Fitting a small helical binder to an FCP1 homology domain

How does a small protein grip a surface made largely of loops, where acidic side chains lie beside exposed aromatic rings? Carboxylates give up their water reluctantly, while rings favor close nonpolar company, and a binder has to accommodate both. Our target is an FCP1 homology domain-containing protein from an unclassified Pseudobutyrivibrio.

Here is the target sequence: MLYVFLDVDGVLNNAHTKGIRNKLWWLDDENIAVFTEFIEECWKKYGRENTRIILTSSWRRNNFSSHYDGIEKFLRERLSKNNLTIYDETESIDVWARGYEIADYLLRHKDDVSHYVVIDDVLFVDFKPLSLTSHWVQTSDDPKNGMGGLRKKHLKHLFEKASKPVTNKDFEKLSRQPLRND

And here is our starting minibinder, 67 residues long: MTNVEILEMLVERAEKLSPEELRQFVADNRDTLLKAVRELMKTVTSGQEDVIELIMAAKSIMKKSLN

Computed backbone of the complex, before any changes:
């Protein structure tokens, strides 16, 4: 199974998108087109049933205990126009625990994960201790020089990172959980 | 102050900061930001889009401070 851990802000939108709409939770059609191209190539390589998009973002419904899901619903509806389905989401642990949330998901799916990639514009403090950086493609929220969100230049890095198999040594590193009390 | 008023004040100040200043600003206000965001996420409903925008702005600021 290929697991694609998807952030939204700085990946499927950027500062230009949000500035034009005057909304912090809007989506960029160009960023989504690049993501769609990546997933379509993954379908060719691994099969559609063997590629799973996992939402790991502040847009996750499970962040909201009031049963509010309108932001995630908006995202799901937009992705469905490109035949993309969010299969699942990581558990909501803390704003700064992105790496732990991803590691928790991978460990719970240890028996079927063969490959994964993490798409995020930010290096969270727990990425390096969990060795997630070896499967991470960094985007940028900054639209300067035609950048901002996921761009065609990232496709090479996405395919490189997604093609790296997960090893037992990787799972040993993923099971490390640094204590965070700050 | 209410959690909405707290986040409005902090977000407004943060939007005027350089990346280096933002890192220090978020470090100085981390617990206040987290507490206000967590409390608002517990109670927000679909009719409160302005509160959703504010929650998302605060989360974006905290995330960007890690750059």
């Amino acid at each position: 199974m290929l697991y694609v851990f998807l952030d939204v802000d700085g990946v499927l939108n950027n500062a230009h998108t949000k500035g034009i709409r005057n909304k912090l939770w809007w989506l960029d059609d160009e960023n989504i087109a690049v993501f769609t191209e990546f997933i379509e190539e993954c379908w060719k390589k691994y099969g559609r049933e063997n590629t799973r998009i996992i939402l790991t973002s502040s847009w996750r419904r499970n962040n909201f205990s009031s049963h509010y899901d309108g932001i995630e619903k908006f995202l799901r509806e937009r992705l469905s126009k490109n035949n993309l389905t969010i299969y699942d989401e990581t558990e909501s642990i803390d704003v700064w625990a992105r790496g732990y949330e991803i590691a928790d998901y991978l460990l719970r799916h240890k028996d079927d994960v063969s490959h994964y990639v993490v798409i995020d514009d930010v290096l969270f403090v727990d990425f390096k201790p969990l060795s997630l950086t070896s499967h991470w493609v960094q985007t940028s929220d900054d639209p300067k020089n035609g950048m901002g969100g996921l761009r065609k230049k990232h496709l090479k890095h996405l395919f490189e990172k997604a093609s790296k198999p997960v090893t037992n040594k990787d799972f040993e590193k993923l099971s490390r959980q640094p204590l965070r009390n700050d | 102050m209410t959690n909405v008023e707290i986040l409005e004040m902090l977000v407004e100040r943060a939007e005027k900061l350089s990346p280096e200043e933002l890192r220090q600003f978020v470090a100085d206000n981390r617990d206040t930001l987290l507490k206000a965001v967590r409390e608002l996420m517990k109670t927000v409903t679909s009719g409160q889009e302005d509160v959703i925008e504010l929650i998302m702005a605060a989360k974006s600021i905290m995330k960007k401070s890690l750059n």

Every structure here is modelled, and every verdict on binding is a computed prediction rather than a measurement. The binder faces the target with its second and third helices and the loop between them. All changes are in the binder, and each design is compared with the parent, the best design up to that point.

We begin with K42→Q in helix 2, where the lysine only grazes the target's S65 and S66. Introducing it increases the predicted affinity. The glutamine settles against S65, although binder S46 loses its packing on target Y68. A neutral amide may suit this uncharged, polar loop better than a lysine does. This design becomes the parent.

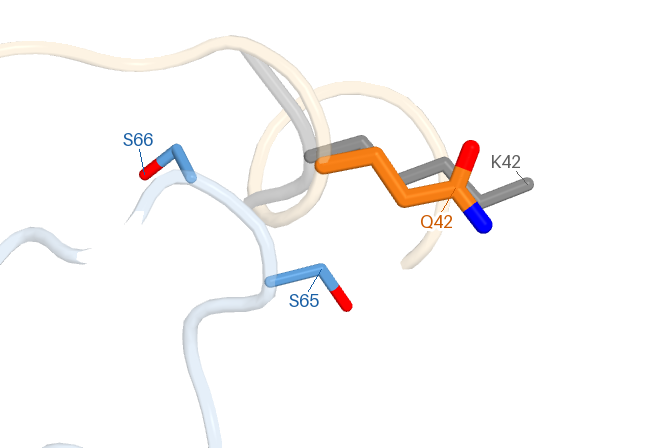
K42→Q beside target S65 and S66, with the old side chain in gray, the new one in orange and target residues in blue. The close-ups each come from a single predicted structure, whose polar contacts are dashed; a bond that most other predictions lack is treated as absent in the text.

Next comes S60→R + M62→Q, in helix 3. The serine has no consistent partner, while the methionine rests on the target's V95 and W96. At first look, the pair seems to hurt predicted binding badly, and no reliable bound arrangement emerges. Putting a polar amide against that nonpolar patch could be costly, but this design cannot separate the two changes. We keep the parent.

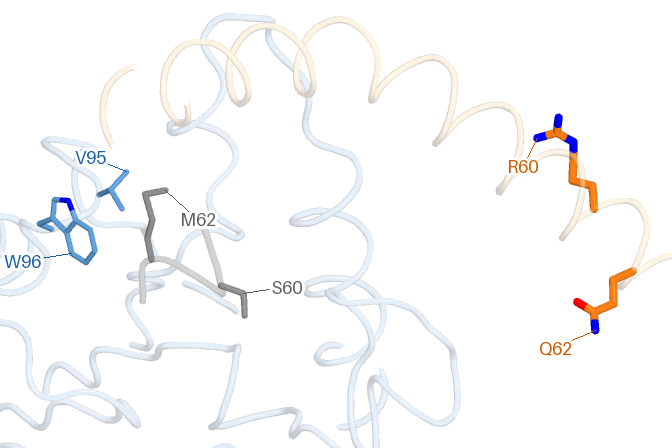
S60→R + M62→Q, laid onto the parent's pose, with target V95 and W96.

Also in helix 3, E53→A shortens a glutamate that, in this parent, just brushes the target's K23 and L24. The change appears detrimental to modelled binding, so we leave it behind. The alanine does pack on L24, and the contacts alone don't explain the drop. Perhaps the acid is useful near the target's basic R21 and K23, even without a steady salt bridge.

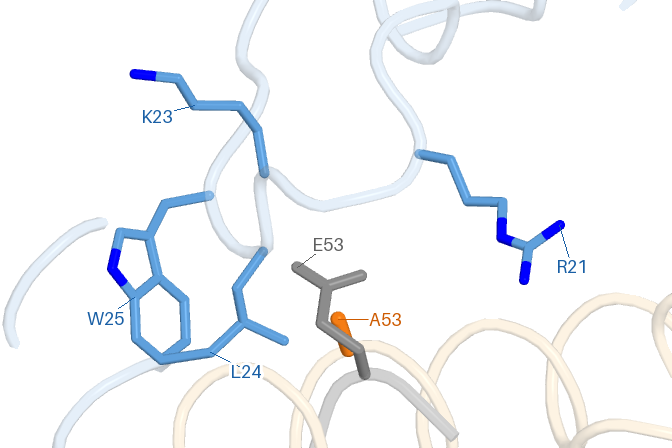
E53→A with target R21, K23, L24 and W25.

Near the end of that helix, L66→I alters a leucine nestled against the target's W96, V122 and F124. Our model suggests that this hinders recognition of the target. Isoleucine reaches the same partners, so the difference probably lies in shape: it branches closer to the backbone, which may suit both the patch and the helix less well. Leucine stays.

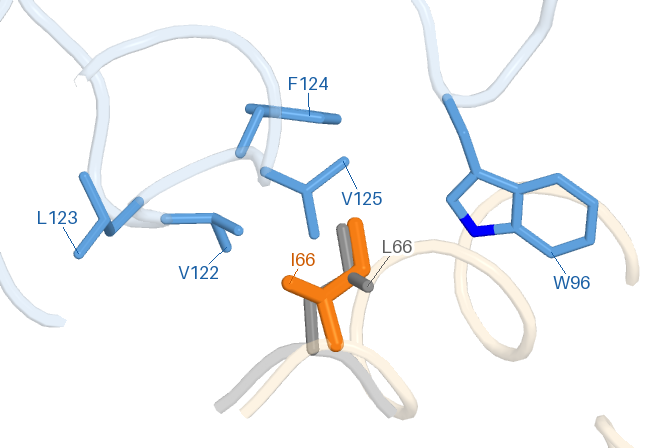
L66→I with target W96, V122, L123, F124 and V125.

What about L66→F, which puts a ring against the same W96, V122 and F124? The prediction for binding is unfavorable. Phenylalanine keeps those partners and adds the target's V125, so touching more does not guarantee a better design. Taken together, the two replacements suggest that leucine's particular shape matters here, and we retain it.

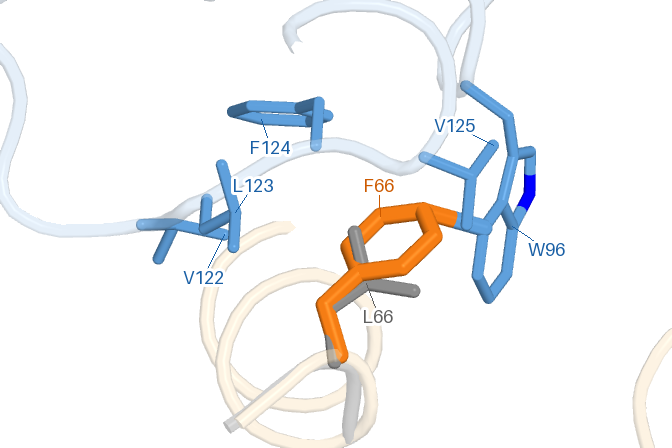
L66→F with target W96, V122, L123, F124 and V125.

K63→G removes a helix 3 side chain that forms salt bridges with the target's D7, D120 and D121. That lysine also hydrogen-bonds to the backbone of D9 and lies along V122 and F124, with the like-charged R98 nearby. Making this change sharply decreases the predicted affinity, and the model cannot place the binder with confidence. The likely reason is that the acidic cluster loses its counter-charge, though glycine may also loosen the helix. The lysine remains.

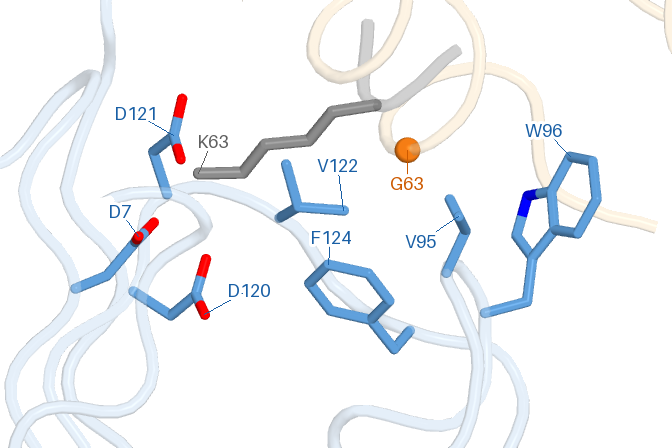
K63→G with target D7, V95, W96, D120, D121, V122 and F124.

Now consider I52→E + M56→H, a turn apart in helix 3. The isoleucine leans on the target's Y68, and the methionine on S58, W59 and I71. This pair seems to do severe harm to predicted binding, leaving no dependable pose. Both changes bring polar groups to a largely hydrophobic surface, a plausible cause, though we cannot divide the blame. Neither is kept.

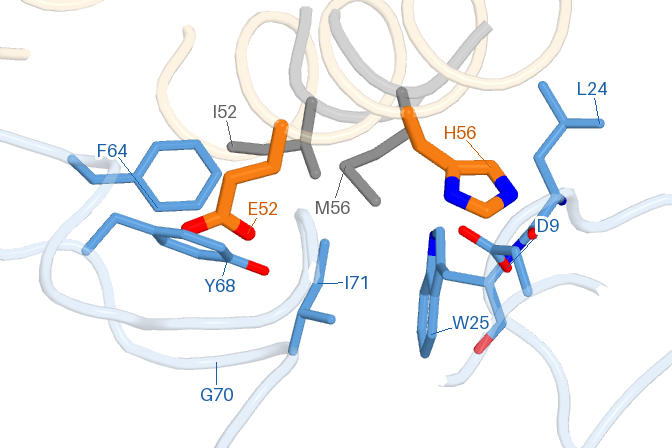
I52→E + M56→H, laid onto the parent's pose, with target D9, L24, W25, F64, Y68, G70 and I71.

R38→Y + M62→L involves both helices. The arginine in helix 2 makes a salt bridge with the target's D94, and the methionine sits on V95 and W96. The combination appears detrimental in the model. Tyrosine hydrogen-bonds to D94 and the V95 backbone, while leucine packs on W96 and makes a backbone hydrogen bond to it. Losing the charge pair or the methionine's reach to V95 could each account for the result. The parent stands.

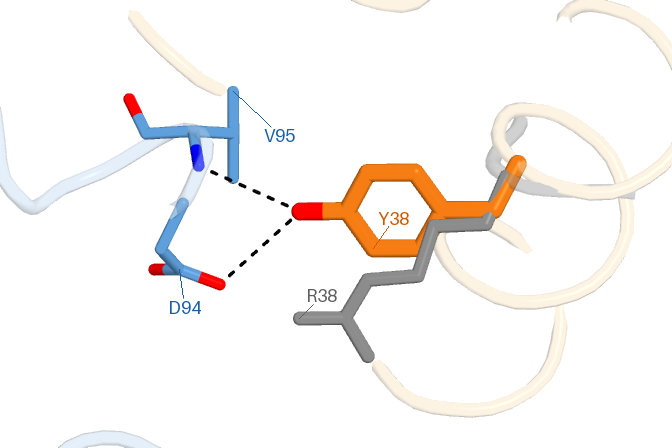
R38→Y with target D94 and V95.

We turn to M41→E + S46→G + A57→E. In helix 2, the methionine packs on the target's N63 and F64, with backbone hydrogen bonds to S65 and S66. The loop serine scarcely reaches target Y68, and the helix 3 alanine has no regular partner. Our model suggests that the trio enhances recognition. E41 keeps the packing and the bond to S65, G46 skims H67 and Y68, and E57 reaches L24.

Other contacts shift too. Binder R38 trades its D94 salt bridge for a hydrogen bond to the I93 backbone, Q42 bonds to the N63 backbone, and E53 packs on W25. Binder L34 and L66 let go of V95 and V122, respectively. The whole binder may be settling differently, so no single change earns the credit. All three go into the new parent.

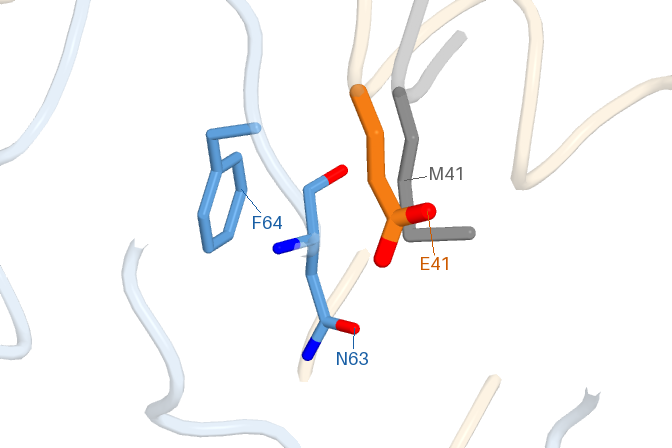
M41→E with target N63 and F64.

At the binder's tail, N67→Q lengthens an asparagine that touches the target's V122 and F124 and hydrogen-bonds to the V125 backbone. We predict essentially no effect on binding. Glutamine keeps only the V122 contact, and binder Q42 loses a backbone bond to S65, which suggests that these contacts contribute little. We stay with asparagine.

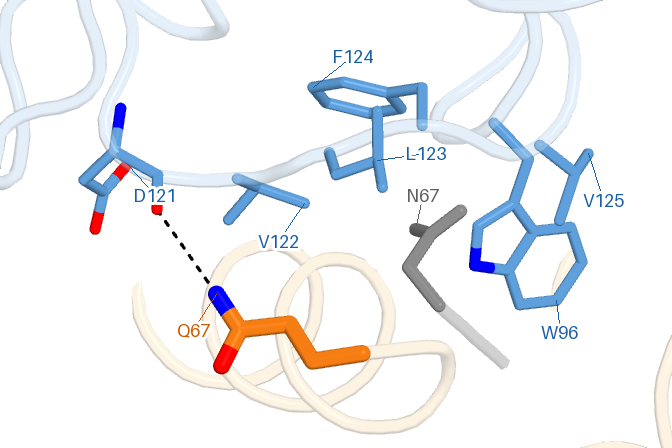
N67→Q with target W96, D121, V122, L123, F124 and V125.

E41→R + M56→P alters the glutamate on the target's N63, F64 and S65, along with the methionine on S58, W59 and I71. Introducing the pair greatly decreases the predicted affinity, and no convincing complex forms. Proline in mid-helix is a natural suspect, since it disrupts backbone hydrogen bonding, but the charge reversal may contribute too. We discard both.

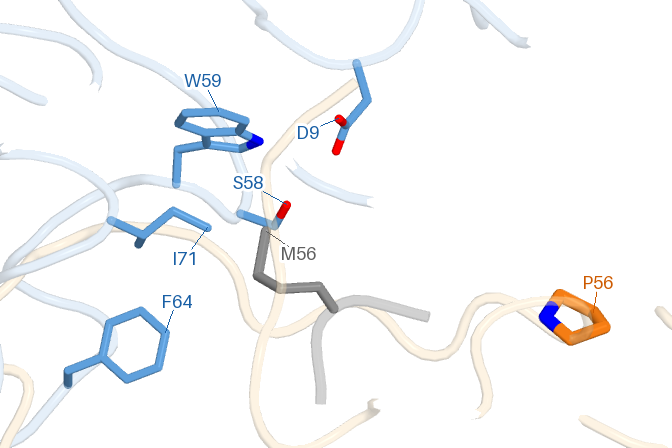
M56→P, laid onto the parent's pose, with target D9, S58, W59, F64 and I71.

Over in helix 1, R13→K replaces an arginine that has no lasting contact with the target. The swap seems neutral for predicted binding. Lysine makes no steady contact either, as we might expect for a conservative change away from the interface. The parent is unchanged.

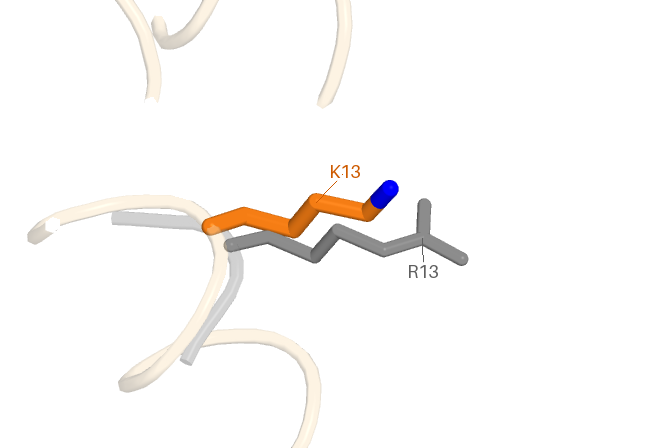
R13→K, with no target residue close enough to be drawn.

Next is R38→K + K64→H. In this parent, the arginine hydrogen-bonds to the backbone of target I93, and the helix 3 lysine forms a salt bridge with target D141. The pair appears beneficial to predicted binding. K38 lies against D94, and H64 hydrogen-bonds to D121. Histidine may fit the rim of the acidic cluster better, or lysine may sit better beside D94; we cannot tell which. We carry both forward.

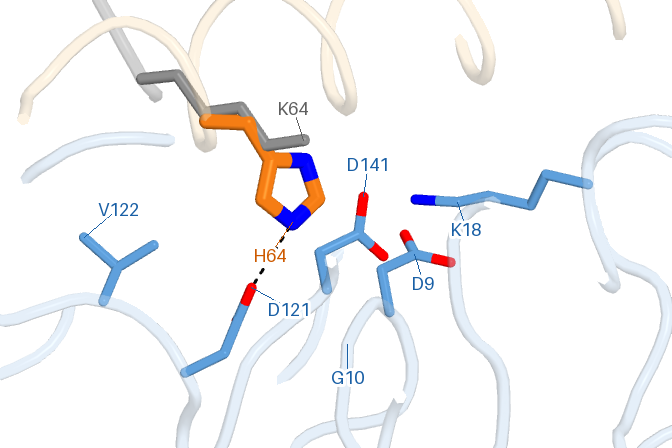
K64→H with target D9, G10, K18, D121, V122 and D141.

E41→Y revisits the glutamate that packs on the target's N63 and F64 and shares a backbone hydrogen bond with S65. Our model suggests that this strongly hinders recognition, and it finds no trustworthy pose. Methionine and glutamate both work here, so charge is unlikely to be the whole story. A bulky, rigid ring may crowd the loop where slender chains fit. Glutamate stays.

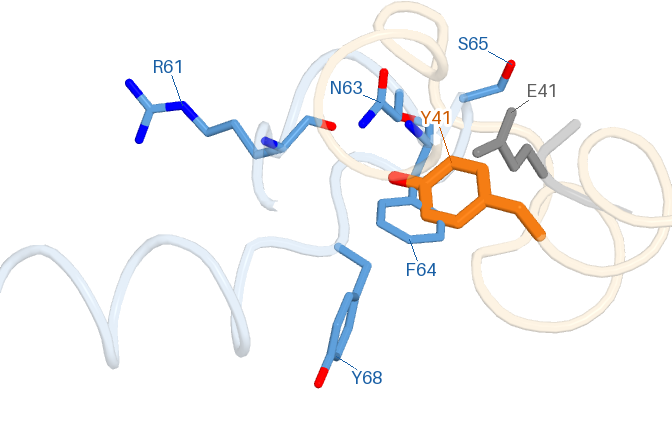
E41→Y, laid onto the parent's pose, with target R61, N63, F64, S65 and Y68.

Earlier in helix 2, R30→K changes an arginine lying against the target's W96. The predicted effect on binding is negligible. Lysine packs on the same ring, suggesting that either long, positive side chain will serve. We keep the arginine.

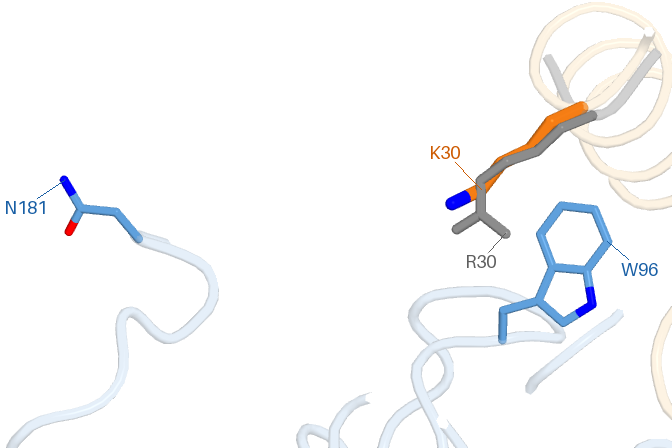
R30→K with target W96 and N181.

Now we take S60→R by itself, again replacing a serine with no stable target contact. Introducing it increases the predicted affinity. The arginine packs on the target's D9, forms salt bridges with D9 and D141, and hydrogen-bonds to N13. Its length and charge apparently let it engage acids that serine cannot reach. This points toward M62→Q as the trouble in the earlier pair, although the parent has changed since then. R60 joins the parent.

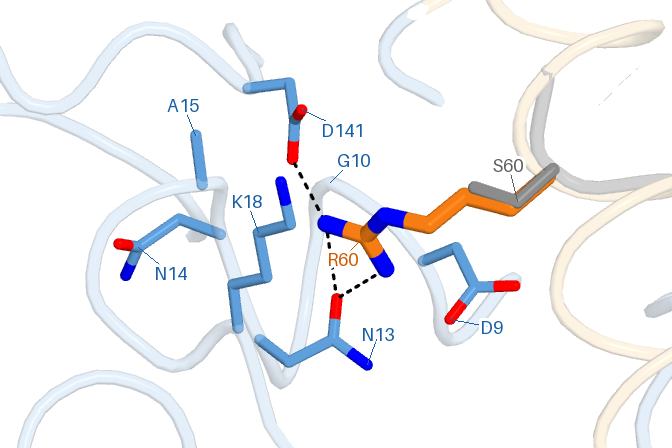
S60→R with target D9, G10, N13, N14, A15, K18 and D141.

Consider R30→N + E53→V + H64→T. Here the arginine rests on target W96 and the glutamate on R21, while the histidine packs on D9 and D141 and hydrogen-bonds to D121. The set seems to damage predicted binding heavily, with no credible placement of the binder. Each replacement is shorter and may fall short of its partners, and valine and threonine are less comfortable in helices. We cannot single one out, and we keep none.

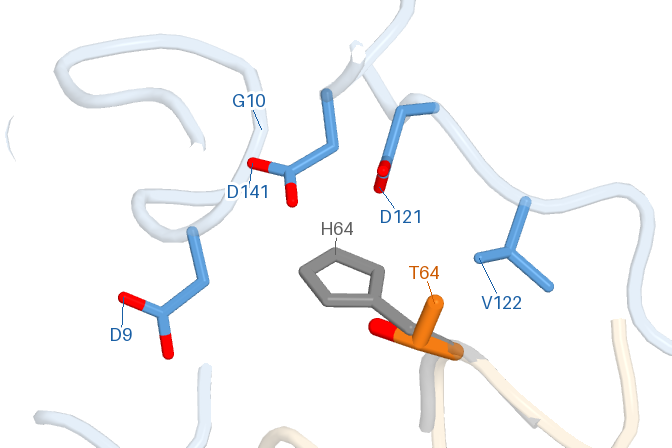
H64→T, laid onto the parent's pose, with target D9, G10, D121, V122 and D141.

I52→F + K59→M + K63→I runs along helix 3. The isoleucine touches the target's Y68 and I71, K59 lies on S58 and V95, and K63 pairs with D7, D120 and D121. These changes appear highly detrimental to modelled binding, and the pose becomes uncertain. Losing K63 could be enough, given the glycine result, though the other changes are not tested alone. The parent holds.

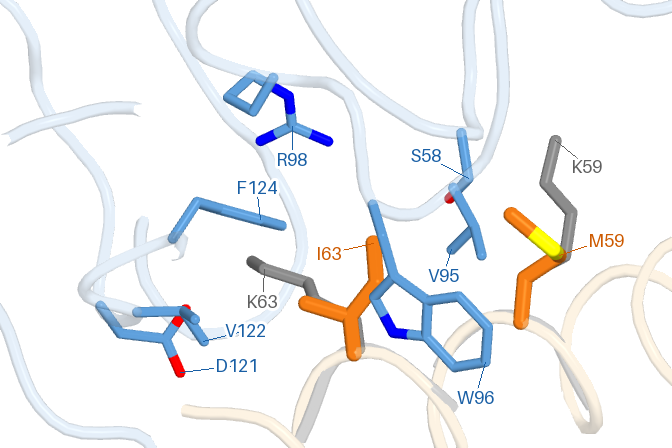
K59→M and K63→I, laid onto the parent's pose, with target S58, V95, W96, R98, D121, V122 and F124.

The best design overall therefore carries R38→K + M41→E + K42→Q + S46→G + A57→E + S60→R + K64→H. Its predicted binding is far better than that of the starting design, and its interface is modelled with confidence.

Here is its sequence: MTNVEILEMLVERAEKLSPEELRQFVADNRDTLLKAVKELEQTVTGGQEDVIELIMEAKRIMKHSLN

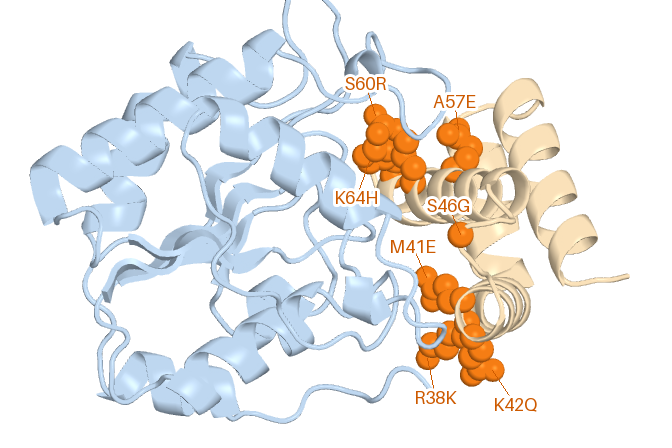
The final complex, with the target in pale blue, the binder in pale orange and side chains that differ from the start as orange spheres.

So what does this target want from a binder? The predictions favor long, positive side chains aimed at its acids: binder K63 into D7, D120 and D121, and R60 toward D9 and D141, with H64 alongside. Around them, they favor nonpolar packing, with binder L66 on target W96, V122 and F124, M62 on V95 and W96, I52 on Y68 and I71, and M56 on S58, W59 and I71. The evidence for positions 52, 56 and 62 comes only from combined changes.

On helix 2, the predictions favor arginine or lysine at 30 against target W96, a slender side chain at 41 against N63 and F64, and glutamine at 42. They argue against removing the lysine at 63, placing tyrosine at 41, trimming E53 to alanine, or exchanging L66 for isoleucine or phenylalanine. More tentatively, they discourage polar residues on the nonpolar face of helix 3 and proline within it.